Target, a TusA family sulfurtransferase from Bacillota: MREIDARGLSCPEPVMQVNMALKAFPGEELKILVSEAHSYHNVEDLLKDKKIAYEGKELEEHYEIIARP

Starting binder, a nanobody of 125 residues: QVQLQESGGGLVQAGGSLRLSCAASGRTSIIKAGGWFRQAPGKEREFVATISGYRGRTYYTDSVKGRFTISRDNAKNTVYLQMNSLKPDDTAVYYCAASLIRIIDGGAFEVYDYWGQGTQVTVSS

Predicted starting complex, target first:
Amino acid sequence: MREIDARGLSCPEPVMQVNMALKAFPGEELKILVSEAHSYHNVEDLLKDKKIAYEGKELEEHYEIIARP
Amino acid sequence: QVQLQESGGGLVQAGGSLRLSCAASGRTSIIKAGGWFRQAPGKEREFVATISGYRGRTYYTDSVKGRFTISRDNAKNTVYLQMNSLKPDDTAVYYCAASLIRIIDGGAFEVYDYWGQGTQVTVSS
């Protein structure tokens, strides 16, 4: 599992980071960290568009998404 | 694009210390991770340390843990490698590298898009 830390990045950087990670680590599970709800939803939309299974959750200080390509 | 320049290499006695610097210039805002690699004569380039992520999380190869410290100064666009308790086995050309991906597990060298020219570190017994 690869961990991508997009916390503190402004839109659209979190989505760009996930796209680059999906290309760099094809077929590997990704743990994605984001700070803001809008970044979380944008990453969800990206994964839905690519038909990638994922689980997301809100934690105390950030959001986490586990993507399973 | 991005240019990286290492400095601080040299000859040092075993047990000594050196501090390497990696100055970045150009479009430095796209850099999301900084790293150090090294290549000893006759060996493949190996990962040494990386600094990345929200609060500057660090990751080290096992052979340097507790002896080397990676750090960064974002205002100067510079990454440092403090090398203490040096051993002859640390003799290598040290390369700084930069990635566009906020990876915090060190990653493979393939995700580092920008590289310096290298600086020689020689540790004599």
């Amino acid at each position: 599992m690869r961990e991508i830390d997009a916390r503190g990045l402004s839109c659209p950087e979190p989505v760009m980071q996930v796209n680059m990670a999906l290309k760099a680590f094809p077929g590997e599970e990704l743990k994605i960290l984001v700070s803001e709800a809008h970044s979380y939803h944008n990453v969800e939309d990206l994964l839905k568009d690519k038909k990638i299974a994922y689980e997301g959750k809100e934690l105390e200080e950030h959001y986490e998404i586990i993507a399973r390509p | 694009q991005v240019q990286l320049q290492e400095s601080g290499g040299g000859l040092v006695q075993a047990g000594g210390s050196l501090r390497l610097s990696c100055a970045a210039s150009g479009r430095t805002s796209i850099i999301k991770a900084g790293g150090w690699f090294r290549q000893a004569p006759g060996k493949e380039r190996e990962f040494v340390a990386t600094i990345s992520g929200y609060r500057g999380r660090t990751y080290y190869t096992d052979s340097v843990k507790g002896r080397f410290t990676i750090s960064r100064d974002n205002a100067k666009n510079t990454v440092y490698l403090q090398m203490n308790s040096l051993k002859p086995d640390d003799t290598a050309v040290y390369y700084c590298a930069a990635s566009l991906i906020r990876i915090i597990d060190g990653g493979a060298f393939e995700v580092y898009d920008y590289w310096g020219q290298g600086t020689q570190v020689t540790v004599s017994s």

The site joined the target's N-terminal strand (R2 to D5), the following loop (A6 to L9), and a helix face running from E13 toward F25. The binder, numbered sequentially and not by an antibody scheme, met it mainly through CDR3. Binder R102 and I104 made backbone hydrogen bonds with target D5 and E3, while binder I101, I103 and V111 lay against target M20 or F25. CDR1 and CDR2 added further contacts, including salt bridges. All structures and binding effects described here were computed, and only experiment could confirm them.

The first step was L100K in CDR3, and predicted binding was stronger than for the starting design. Both residues hydrogen-bonded to target Q17 through the backbone, which does not depend on the side chain. Elsewhere, binder R57 gained a salt bridge to target D5. Lysine may have suited a partly exposed position, but its own contacts did not explain the gain. This variant became the parent, the best design so far and the base for further mutations.

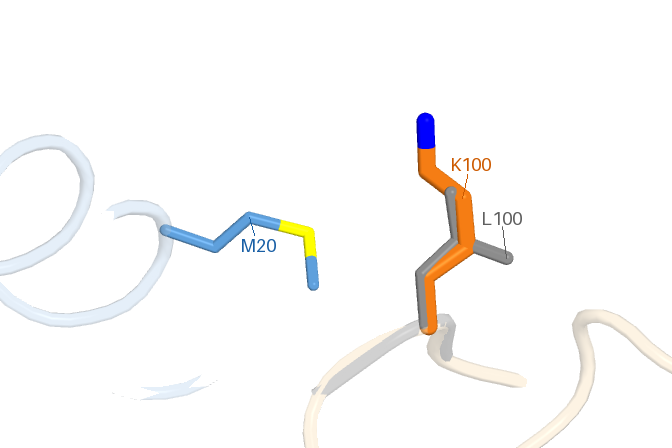
L100K near target M20, with the old side chain in gray, the new one in orange and the target in blue. Throughout, dashed lines are the polar contacts of just the one model drawn; the discussion ignores those that don't recur across predictions.

Step 2 combined I101L and R102Y, and predicted engagement with the target faded sharply. In the parent, binder I101 touched target M20, while binder R102 hydrogen-bonded to target D5, R7 and Q17 and lay against L9. The variant had no reliable modelled pose, and the loss could not be assigned to either mutation.

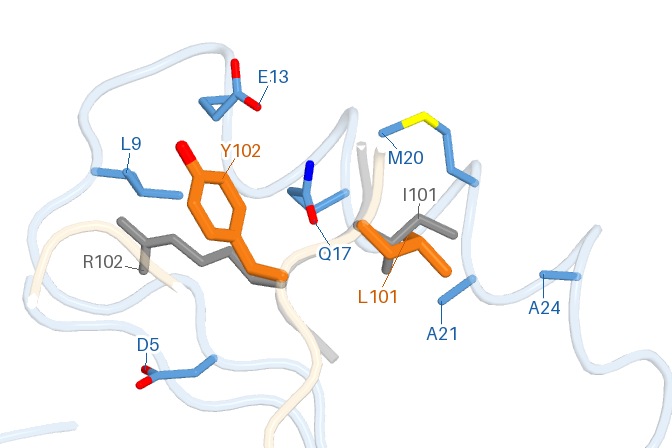
I101L and R102Y with target D5, L9, E13, Q17, M20, A21 and A24.

Step 3 paired R102Y with I103V, and affinity was estimated to be far below the parent's. Binder I103 had rested on target R2 and F25, but the variant could not be placed with confidence. Suspicion fell on the tyrosine shared with step 2, although it had not been tested alone.

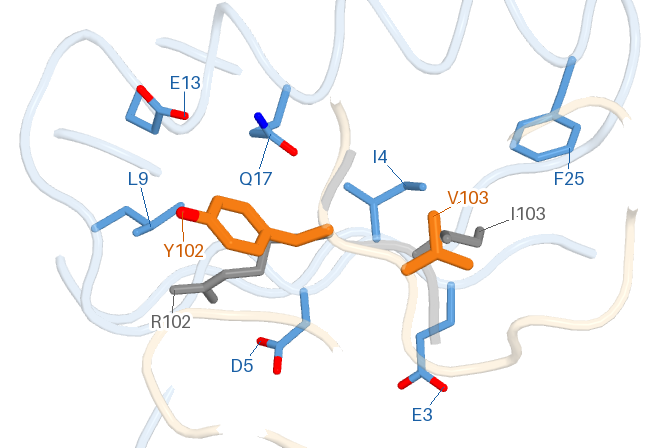
R102Y and I103V with target E3, I4, D5, L9, E13, Q17 and F25.

Step 4, R57S with I101L, gave a better predicted binder. In CDR2, R57 had formed salt bridges with target E3 and D5 but sat close to the like charge of target R7; serine made no lasting contact. Where binder I101 had touched only target M20, leucine also reached I4, Q17, A21 and F25. Meanwhile, binder R102 stopped packing on target Q17, and binder I103 left target R2.

Leucine branches farther from the backbone than isoleucine, which may have let it settle into the largely nonpolar patch between strand and helix. Relief of charge repulsion may also have helped, and the two effects were not separated. Both mutations passed into the new parent.

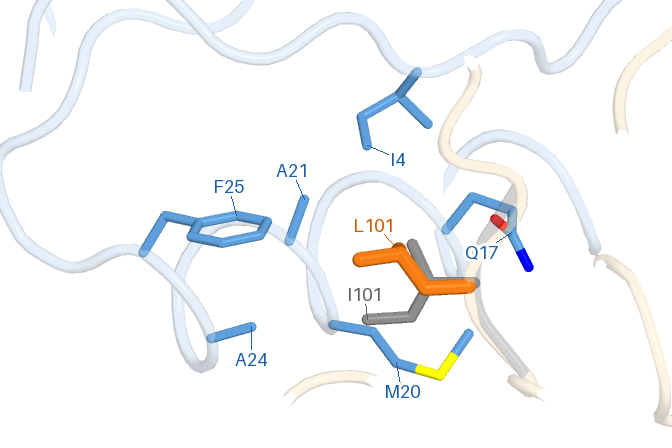
I101L with target I4, Q17, M20, A21, A24 and F25.

Step 5 tested I103V alone, which reduced predicted binding. Valine touched target I4 and F25, just as isoleucine did in this parent. Being one carbon smaller, it probably filled the space less completely despite keeping the same neighbors.

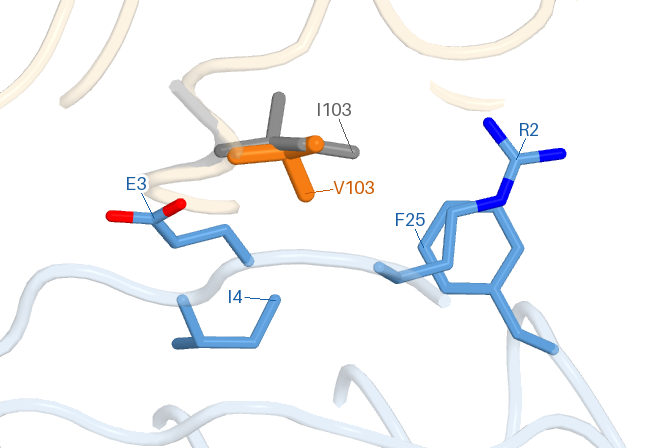
I103V with target R2, E3, I4 and F25.

Step 6 joined Y54R to I103V, and modelled binding appeared much weaker than the parent's. Binder Y54, in CDR2, had lain on target R7 and G8, with its backbone hydrogen-bonded to D5. No dependable pose emerged. Since valine alone had cost less, the arginine probably added to the damage, perhaps by replacing a flat ring with a positive charge beside target R7.

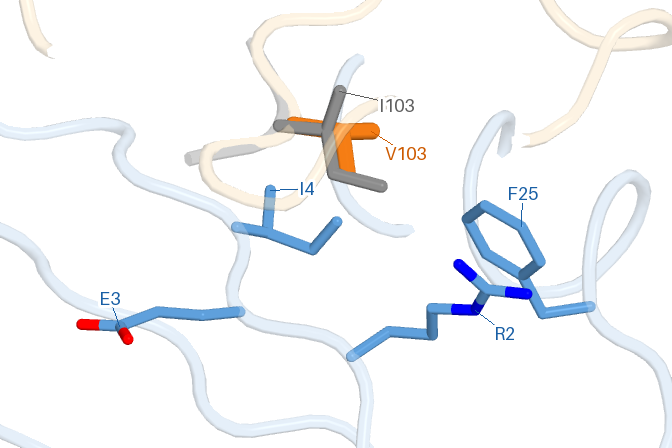
I103V with target R2, E3, I4 and F25.

In step 7, K32L in CDR1, engagement was predicted to weaken. The lysine had formed a salt bridge with target E13. Leucine packed against target L9 instead, and binder L101 lost touch with target F25. The new nonpolar contact apparently did not repay these losses, so the lysine stayed.

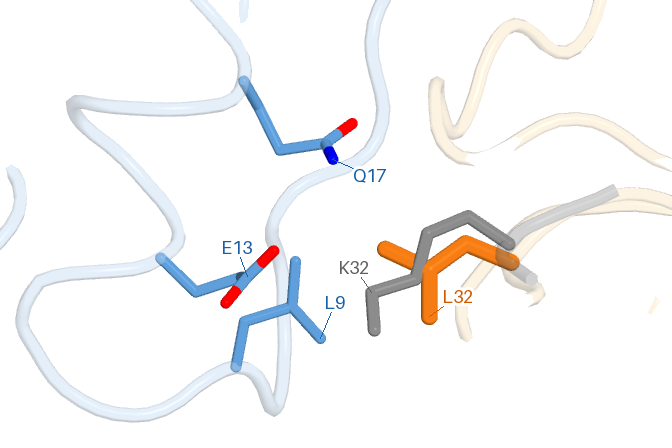
K32L with target L9, E13 and Q17.

Step 8 brought R102Y and I103V back on the current parent, and estimated affinity was again far lower. No trustworthy pose replaced the hydrogen bonds of binder R102 or the packing of binder I103 on target I4 and F25. The mutations from step 4 had not rescued this pair.

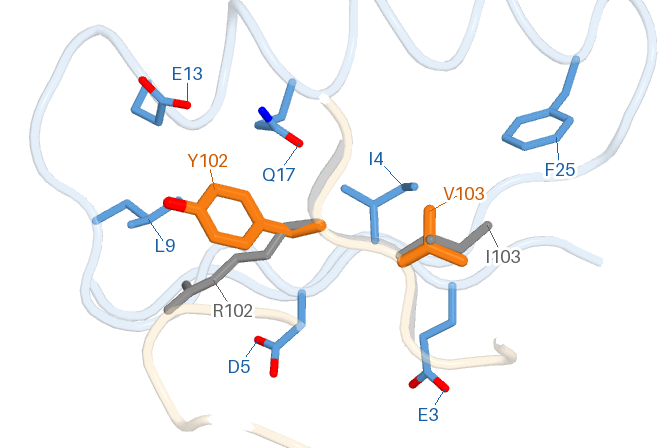
R102Y and I103V with target E3, I4, D5, L9, E13, Q17 and F25.

Step 9 was R102Y by itself, and gave a much worse predicted binder. The arginine's side chain had lain along target D5 and L9 and hydrogen-bonded to the backbone of D5 and R7, while its own backbone bonded to D5 and Q17. This single mutation was enough to leave the pose unresolved. Arginine's flexible stem ends in a group that can donate hydrogen bonds to several carbonyls at once, an arrangement that a rigid phenol ring probably could not reproduce.

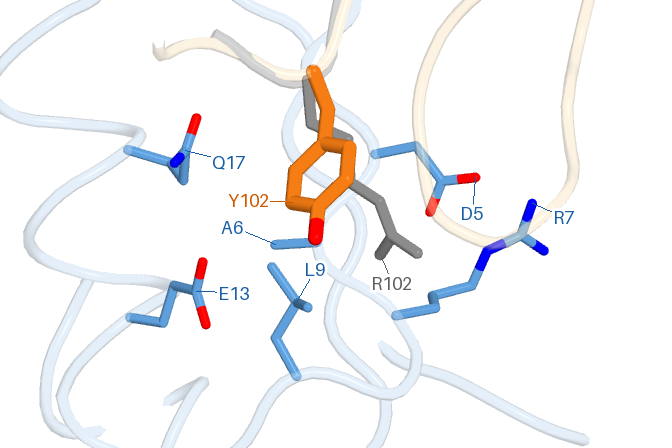
R102Y with target D5, A6, R7, L9, E13 and Q17.

Step 10, L101F, greatly reduced predicted binding. Leucine had fitted among target I4, Q17, M20, A21 and F25, whereas the phenylalanine variant found no convincing placement. Both side chains are hydrophobic, which suggested that the ring was too large or the wrong shape for this space.

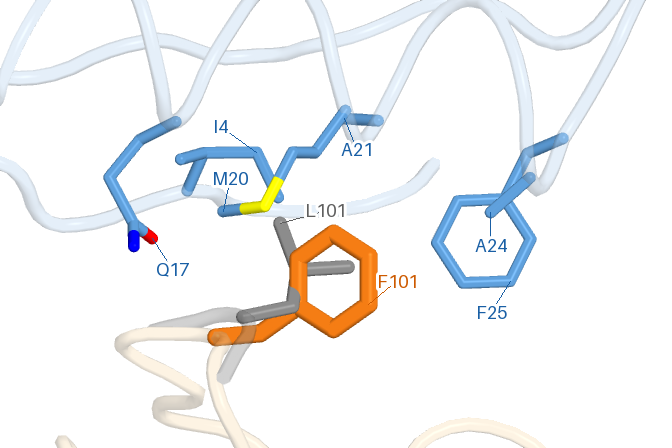
L101F with target I4, Q17, M20, A21, A24 and F25.

With I103Y in step 11, modelled binding appeared weaker than the parent's. Tyrosine kept isoleucine's contact with target F25 but lost the one with I4, while binder A108 came to rest on F25. Together with the valine result, this suggested a preference for a mid-sized aliphatic side chain able to fill the space between target I4 and F25.

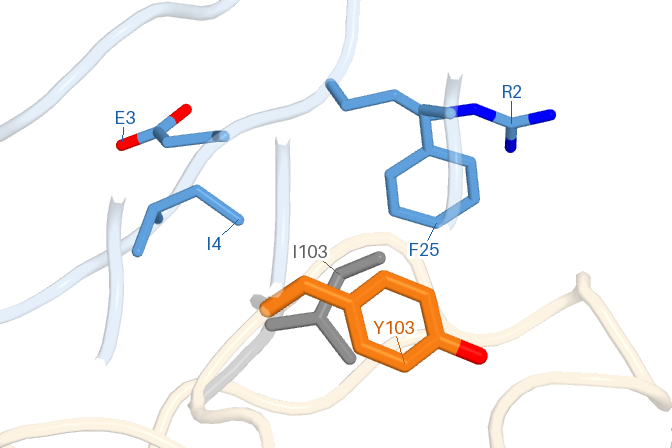
I103Y with target R2, E3, I4 and F25.

Step 12 combined Y54F and I103L, and predicted engagement strengthened. Binder F54 kept the tyrosine's packing on target R7 and G8 and its backbone hydrogen bond to D5, so the hydroxyl seemed dispensable. Binder L103 retained target I4 and F25 and also reached R2. That wider contact was a plausible source of the gain, although neither mutation was tested alone. Both were carried into the new parent.

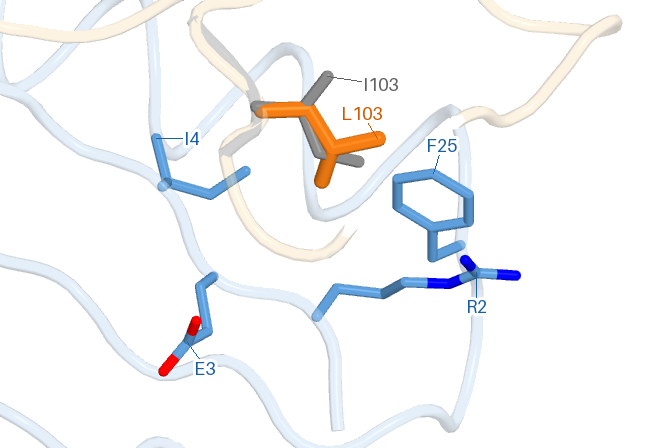
I103L with target R2, E3, I4 and F25.

Step 13 coupled R102Y with V111A, and affinity was estimated to be far below that of the new parent. Binder V111 had packed against target F25, and the variant had no reliable pose. Because R102Y had been so disruptive alone, the result said little about alanine at 111.

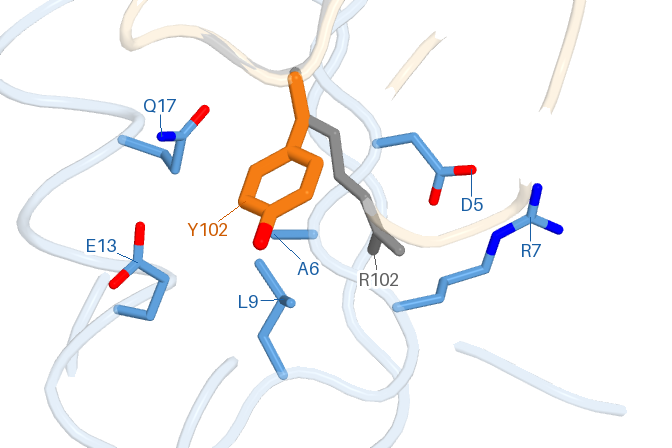
R102Y with target D5, A6, R7, L9, E13 and Q17.

Step 14, R102Y with A108P, gave a much worse predicted binder. Binder A108 had also touched target F25, and again the complex could not be modelled with confidence. Proline restricts the backbone and might have reshaped CDR3, but any such effect was masked by the loss of the arginine.

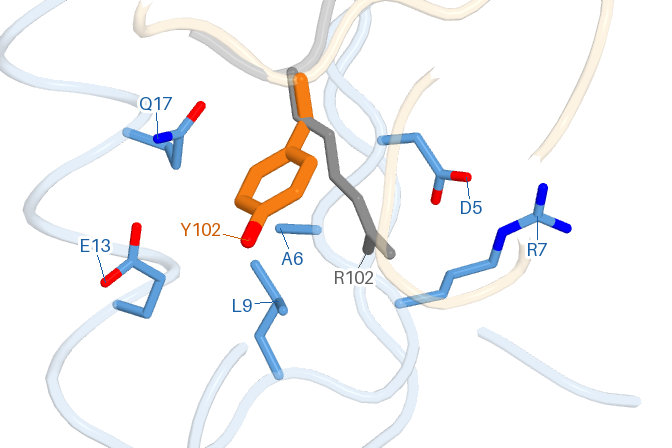
R102Y with target D5, A6, R7, L9, E13 and Q17.

In step 15, R102Y and L103V together cut predicted binding sharply. They removed the arginine that gripped the target's loop and shortened the neighbor that spanned target R2, I4 and F25. As with every variant carrying Y102, no credible pose was found.

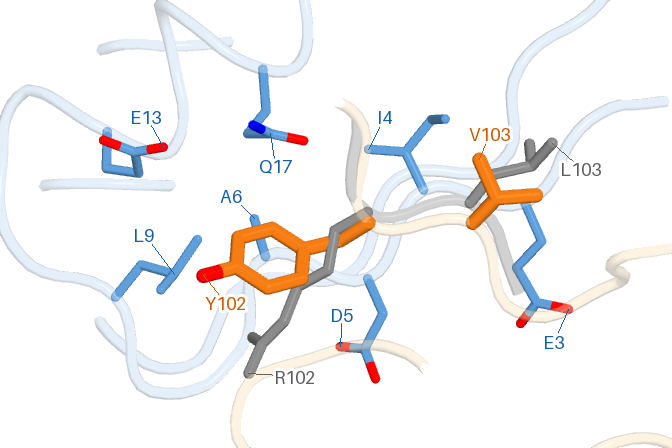
R102Y and L103V with target E3, I4, D5, A6, L9, E13 and Q17.

Step 16 paired L103V with I104T, and modelled binding appeared far weaker than the parent's. Binder V103 kept target F25 but lost R2 and I4. Binder T104 preserved the backbone pairing with target E3 and added a hydrogen bond to that residue, but gave up isoleucine's packing on E3 and D5. Binder D105 also lost its packing on E3 and its hydrogen bond to the E3 backbone. The new polar contact apparently could not offset the looser fit along the strand, though each mutation's share was unknown.

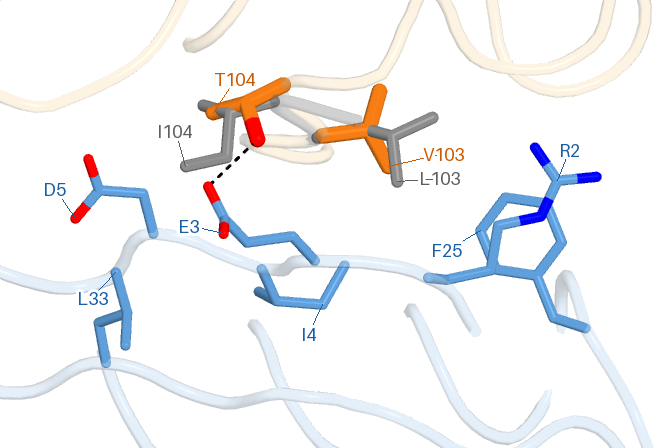
L103V and I104T with target R2, E3, I4, D5, F25 and L33.

The best design overall came from step 12 and carried Y54F, R57S, L100K, I101L and I103L. Its interface was modelled with confidence, and it was predicted to bind far better than the starting design.

Final binder: QVQLQESGGGLVQAGGSLRLSCAASGRTSIIKAGGWFRQAPGKEREFVATISGFRGSTYYTDSVKGRFTISRDNAKNTVYLQMNSLKPDDTAVYYCAASKLRLIDGGAFEVYDYWGQGTQVTVSS

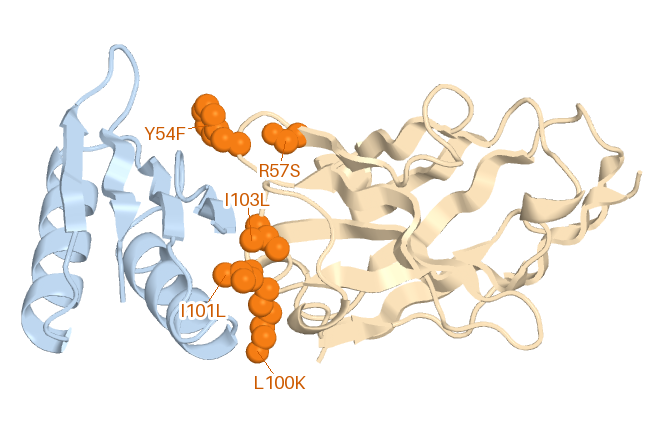
The whole final complex, with the target in pale blue, the binder in pale orange and the side chains that differ from the start as orange spheres.

The predictions favored a binder whose CDR3 ran along the target's N-terminal strand, pairing backbone to backbone with E3 and D5. The clearest requirement was arginine at binder 102, hydrogen-bonded to the backbone of target D5 and R7. On either side, leucines at binder 101 and 103 covered the nonpolar patch formed by target I4, M20, A21 and F25. The best design also kept binder I104 against the strand and binder A108 and V111 against target F25.

Around this core, the predictions favored lysine at binder 32, opposite target E13, and lysine over leucine at 100. An aromatic ring at binder 54 suited target R7 and G8, and serine was accepted at 57. Salt bridges from binder D105 to target R2 and from binder R55 to target E61 were present but untested. The changes to avoid were tyrosine at binder 102, phenylalanine at 101, valine or tyrosine at 103 and leucine at 32. Arginine at 54 and threonine at 104 also looked unfavorable, though each was seen only alongside valine at 103.